# Editing a nanobody against a Spodoptera exigua DUF4219 protein

The starting design was a nanobody set against the helices of a DUF4219 domain-containing protein from Spodoptera exigua.

Target: MTTSSNGPYTMEKLKGTENYSTWKFSMKMVLIHEELWEYVEQETSDDKKGNKALARIALSVQPSVIPYIRTAKSAYEAWNNLKKKDVRRQRSMQKTRLTQEFVWN

Starting binder: QVQLVESGGGLVQAGGSLRLSCAASGSISDDYAMGWYRQAPGKQRELVAAINRGGLTNYADSVKGRFTISRDNAKNTVYLQMNSLKPGDTAVYYCNLDDLDEPTGLDYWGQGTQVTVSS

Predicted starting complex, target first:
Amino acid sequence: MTTSSNGPYTMEKLKGTENYSTWKFSMKMVLIHEELWEYVEQETSDDKKGNKALARIALSVQPSVIPYIRTAKSAYEAWNNLKKKDVRRQRSMQKTRLTQEFVWN
Amino acid sequence: QVQLVESGGGLVQAGGSLRLSCAASGSISDDYAMGWYRQAPGKQRELVAAINRGGLTNYADSVKGRFTISRDNAKNTVYLQMNSLKPGDTAVYYCNLDDLDEPTGLDYWGQGTQVTVSS
């Protein structure tokens, strides 16, 4: 059976720290190929392309990840929220007292 | 900090080959991707090839079948084998490392190495 999906639906959705590295790489490549990476790399004023980039990111994550990007107003914000969350989660698993101070407050 | 040192650029005839190397040193995270971008005069910098730590690759359409990216994880070094070079491949080639430990998403960039393809 052939897939009809293009873009982020053919890649593994972001679940959390365990697949963040692979997801990040694959998602960046998709965004580069769709000429959307510039709207993720920095804040921009192009709402149309910026919103498309944000939608691509949102469609590439599992529902459990949505809360970490729900407040993002741009693809730049969403991308960096996920990056910060992954760093904090890794530190939480290794140094619980310090990561409790970093946990999304 | 991470430092990237490129080598292997130069002048080559069309149809020829070059191999670029980029060695990363310093405080490198456990989770990073490396790649090559290029910029010709008056053009925007563009992706050429990228490879993640696990060996997954991605290429610009313009270089597929001609260029091969590879890495030596023990040496933190990435290579770009460039075959069947064309004058349109003339550019400064920049090594890139995407480091997970930086919350702002800042990448590291090399100084660039010139590749010139003569007809």

Numbering is sequential along each chain, without an antibody scheme, and residues belong to the binder unless marked as the target's.

A33 in CDR1 and A50, N52 and L56 in CDR2 gathered around target F25, while framework L47 rested on target I32. D31 hydrogen-bonded to target S21, and N58 to target H33. In CDR3, D98 formed salt bridges with target K24 and K28, and D107 also paired with the latter.

All structures and outcomes here were computed, and none was measured in an assay. Each candidate was built from and compared with the best design so far, called the template.

## L56→G

With L56→G in place, the binder was predicted to bind worse. This CDR2 leucine had lain against target F25, and with glycine no reliable pose emerged. Glycine probably removed useful nonpolar surface and may have loosened the loop.

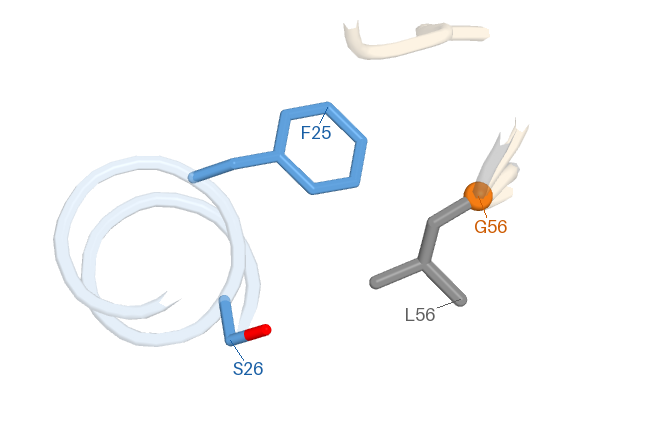
L56→G overlaid on the template pose near target F25 and S26, with the old side chain gray, the new orange and target residues blue. In every panel, a dashed line is a polar contact in that particular model; the discussion ignores those that don't recur across predictions.

## N58→D

Carrying N58→D, the binder was about level with the template in predicted binding. Aspartate kept this CDR2 position's contact with target M29 and hydrogen bond to target H33, adding some packing against the histidine. Its similar shape apparently served the same purpose, and the template stayed unchanged.

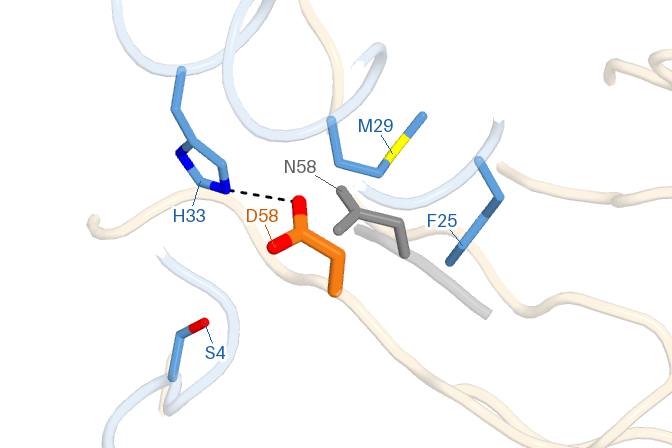
N58→D beside target F25, M29 and H33.

## A50→V + L100→I

Per the model, A50→V + L100→I probably impaired recognition. A50 had touched target F25 and M29, and L100 in CDR3 had touched target Y20. The candidate found no dependable placement. Branching close to the backbone may have fitted poorly at either site.

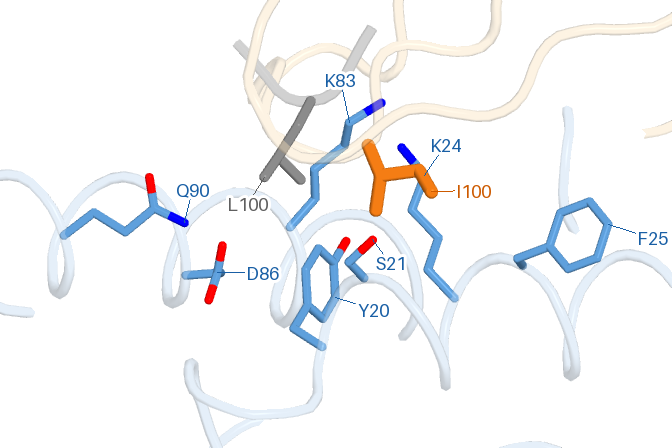
L100→I overlaid on the template pose near target Y20, K24 and F25.

## G54→Q + N58→D

In a word, the prediction for G54→Q + N58→D was better. G54 in CDR2 had lacked a steady partner, whereas glutamine hydrogen-bonded to target S21. D58 retained target M29 and H33. Since N58→D alone had been neutral, glutamine probably made the difference.

The binder also shifted. D31 gained a salt bridge to target K24, and D101 a backbone hydrogen bond to target K83, while A50 left target M29 and D107 left target K28. This candidate became the template.

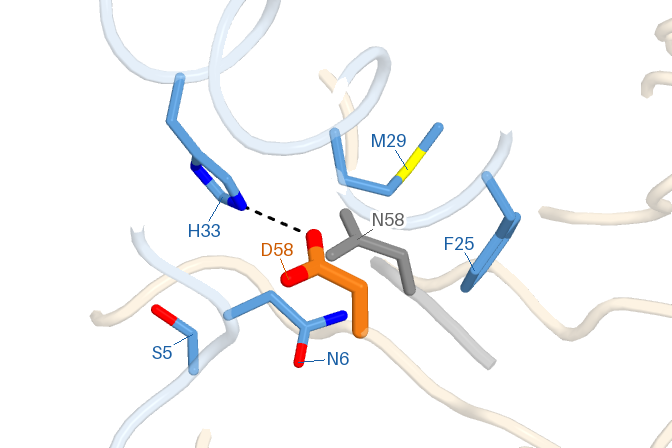
N58→D with target N6, F25, M29 and H33.

## Q54→N + D98→L

With Q54→N + D98→L in place, predicted binding was far worse, and the pose was unresolved. Leucine could not reproduce the salt bridge from D98 to target K28, and the shorter asparagine may have fallen short of target S21. Either could have contributed.

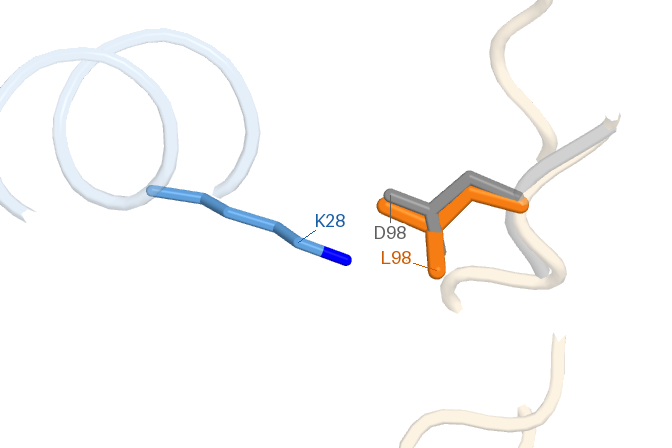
D98→L overlaid on the template pose beside target K28.

## D31→W + Y59→M + D98→V

Carrying D31→W + Y59→M + D98→V, the binder was severely impaired in modelled binding and had no trustworthy pose. D31 had engaged target S21 and K24, and D98 target K28, while Y59 in CDR2 only grazed target H33. Removing acids opposite lysines was a plausible cause, though no edit was isolated.

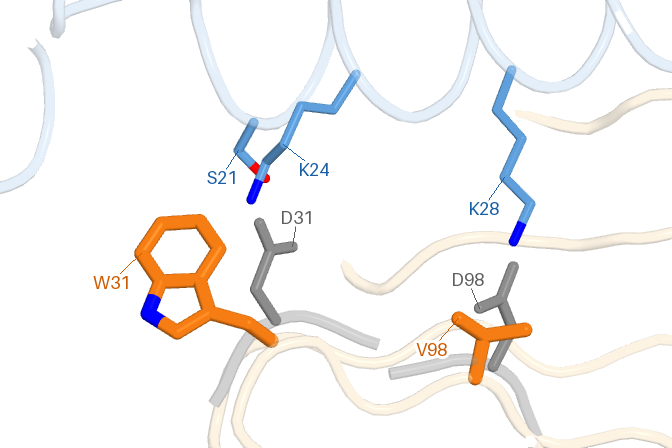
D31→W and D98→V overlaid on the template pose near target S21, K24 and K28.

## D107→S

According to the model, D107→S probably enhanced recognition. D107 had already lost its salt bridge, and serine made no steady contact either, so local contacts did not explain the gain. Elsewhere, D31 settled against target S21 and A50 regained target M29. The edit joined the template.

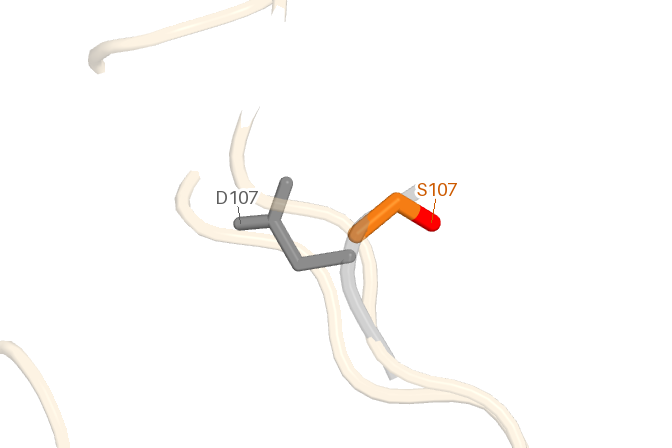
D107→S, with no target residue near enough to draw.

## D58→L

The computed verdict on D58→L was worse. Aspartate had contacted target F25 and M29 and hydrogen-bonded to target H33. Leucine, whose side chain cannot form that bond, lay against target S26 in a shifted pose. L47 now met target Y9, and D31 lost target S21 and K24. A polar residue at position 58 therefore seemed to help orient the binder.

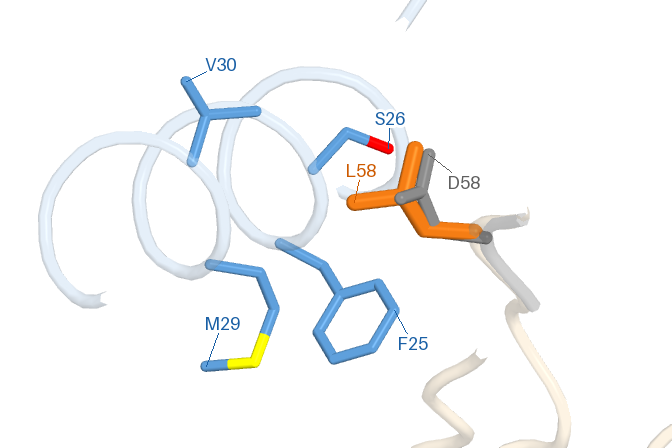
D58→L near target F25, S26 and M29, with the template overlaid on the new pose.

## A33→V + D58→N + L100→I

With A33→V + D58→N + L100→I, the binder was expected to bind worse. V33 still met target F25, and N58 kept the bond to target H33. Position 100 moved from target K24 and F25 to target K24, K28 and W79. D98 came close to target E41, a possibly repulsive pairing of acids. Asparagine had earlier matched aspartate at position 58, which cast suspicion on the other two edits.

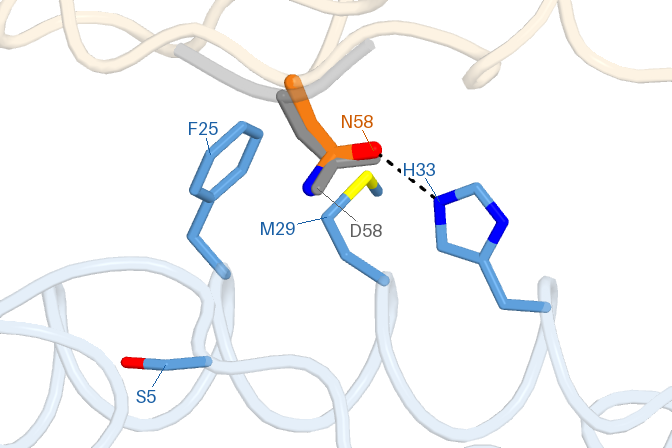
D58→N beside target F25, M29 and H33.

## N52→D

Carrying N52→D, the binder fell behind the template in predicted binding. Both side chains rested on target F25, but D31 lost its packing against target S21. That small change explained little, although placing a charge against a nonpolar ring may have been costly.

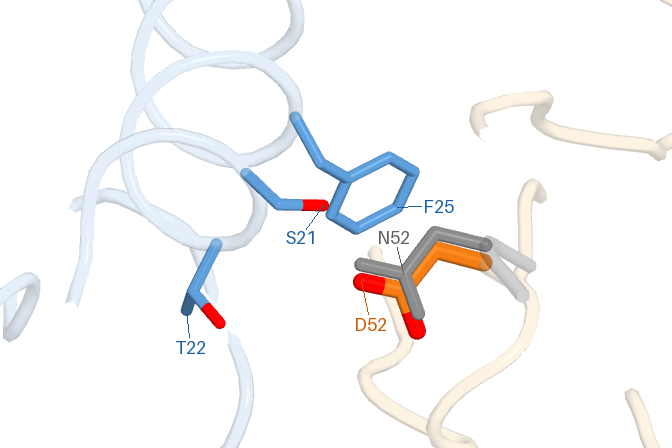
N52→D with target S21, T22 and F25.

## D101→Y + T104→Y

Per the model, D101→Y + T104→Y probably weakened recognition. In CDR3, D101 had bonded with target K24 and K83, and T104 had touched target E41 and Y76. Y101 instead reached target Q90, and Y104 had no steady partner. The pose shifted, separating D31 from target K24 and Q54 from target S21. One or both rings may have been too bulky for the earlier arrangement.

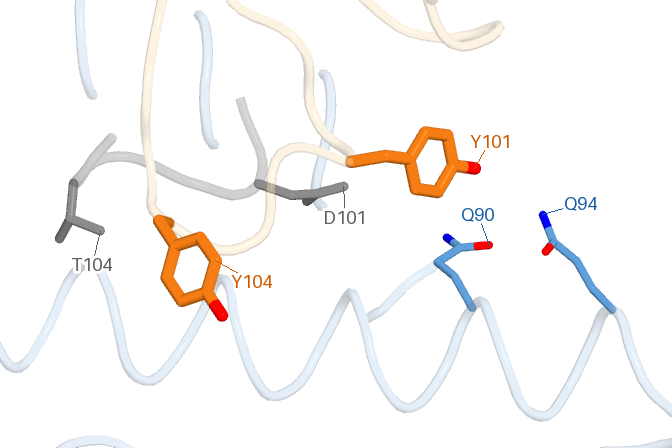
D101→Y and T104→Y with target Q90 and Q94, the template overlaid on the new pose.

## D31→L + Y59→K + L100→I

In short, D31→L + Y59→K + L100→I was predicted to be far worse, with no settled pose. Leucine could not keep the polar bonds from D31 to target S21 and K24. Y59 had only skimmed target H33, while L100 had leaned on target K24 and F25. The edits' effects could not be separated.

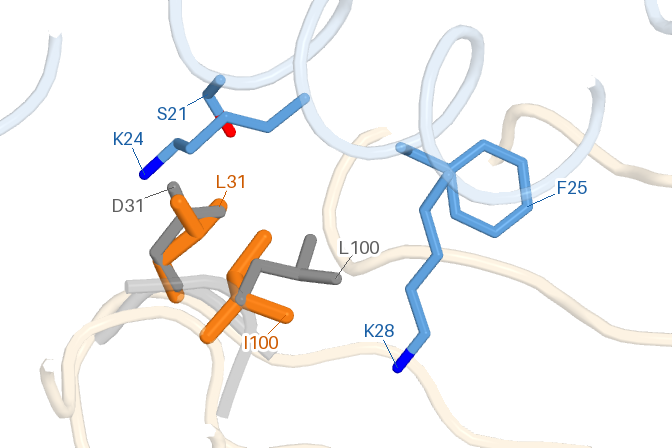
L100→I and D31→L overlaid on the template pose near target S21, K24, F25 and K28.

## I51→F + T57→I

With I51→F + T57→I in place, the binder was predicted to bind far worse and could not be placed reliably. Both CDR2 residues had merely brushed target F25, and T57 also target S5, so lost contacts hardly explained the result. The larger side chains may have distorted the loop.

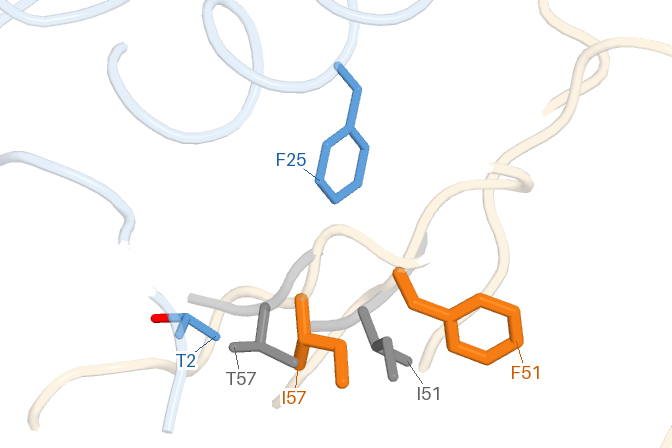
T57→I and I51→F near target T2 and F25.

## D98→R

Carrying D98→R, the binder fell far below the template in computed binding, and its placement was uncertain. The edit swapped the acid paired with target K28 for a longer, positive side chain. Attraction probably became repulsion, perhaps with crowding too.

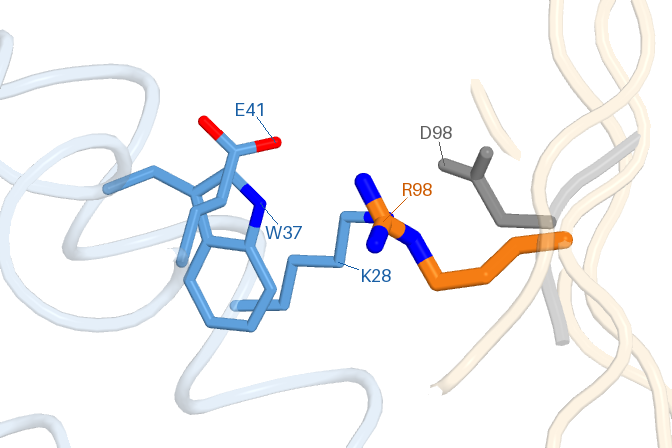
D98→R overlaid on the template pose near target K28, W37 and E41.

## N52→Y + L56→F

The model indicated that N52→Y + L56→F greatly impaired recognition. Both original residues had fitted against target F25, and the candidate yielded no convincing pose. Aromatic rings can stack well, but there may have been too little room for both here.

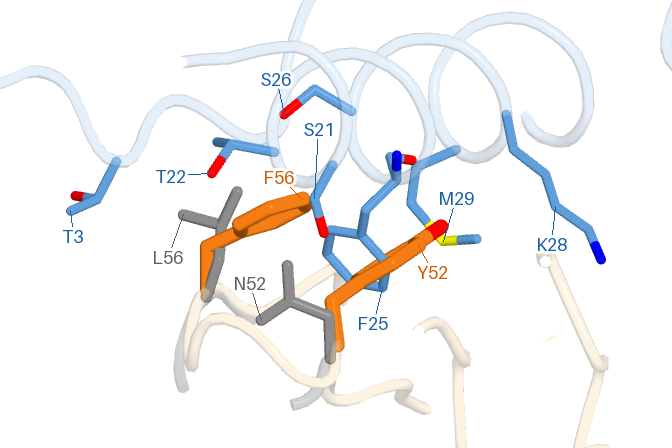
L56→F and N52→Y overlaid on the template pose near target T22, F25 and M29.

## N52→D + D98→L + T104→V

Summed up, the prediction for N52→D + D98→L + T104→V was far worse, again without a clear pose. N52→D, beside target F25, had already been unfavorable alone. Leucine removed the charge facing target K28, and valine removed a hydroxyl near target E41 and Y76. These costs may have accumulated.

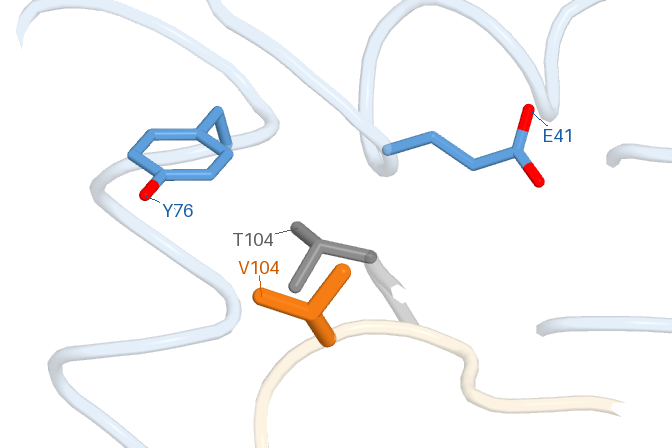
T104→V overlaid on the template pose near target E41 and Y76.

## R53→I + D101→N + T104→S

With R53→I + D101→N + T104→S in place, the binder was predicted to bind far better. N101 exchanged the salt bridge to target K24 for a hydrogen bond and kept the backbone bond to target K83. S104 hydrogen-bonded to the backbone of target E41, where threonine had only rested against target E41 and Y76.

Position 53 in CDR2 had no steady contact before or after, but nearby Q54 and L56 both gained packing against target T22. Both loops may have seated better, though no single edit could be credited. All three were kept.

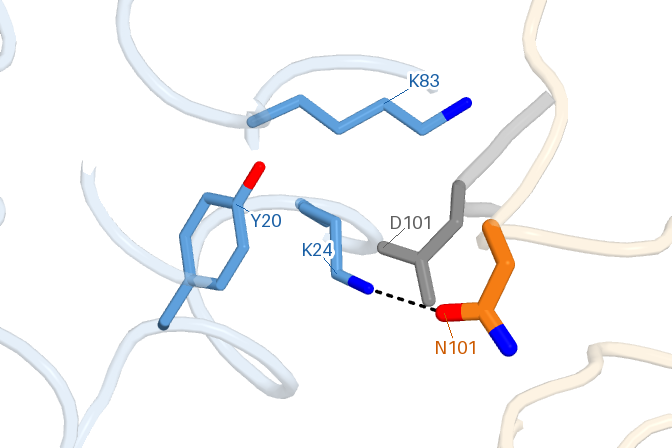
D101→N with target Y20, K24 and K83.

## R53→I + G54→Q + N58→D + D101→N + T104→S + D107→S

The best design carried these six edits. It was predicted to bind far better than the starting design, with moderate confidence in the modelled interface.

Final binder: QVQLVESGGGLVQAGGSLRLSCAASGSISDDYAMGWYRQAPGKQRELVAAINIQGLTDYADSVKGRFTISRDNAKNTVYLQMNSLKPGDTAVYYCNLDDLNEPSGLSYWGQGTQVTVSS

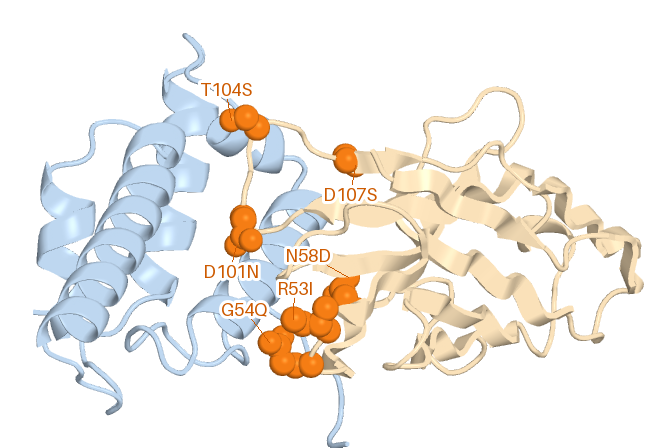
The final complex, with the target pale blue, the binder pale orange and side chains that differ from the start as orange spheres.

## What this target wants from a binder

The predictions favored modestly sized, uncharged side chains around target F25, supplied by A33, A50, N52, L56 and L100. Stripping the side chain from position 56 or charging position 52 was unfavorable, as were the combinations that added bulk around this patch.

They also favored polar partners around that center. D31 paired with target K24 and D98 with target K28, and every candidate replacing either acid fared far worse, although only D98 was edited alone. Glutamine at position 54 reached target S21, and either aspartate or asparagine at position 58 bonded to target H33.

In CDR3, the favored design placed small polar residues at positions 101 and 104, with E102 pairing with target K83 and P103 resting on target W37 and W79. Serine was preferred at position 107 once the acid there had lost its partner.

On these predictions, a designer should avoid a positive charge opposite target K28, hydrophobic replacements for the polar residues at positions 31, 58 and 98, and pairs of new aromatic rings at positions 52 and 56 or 101 and 104.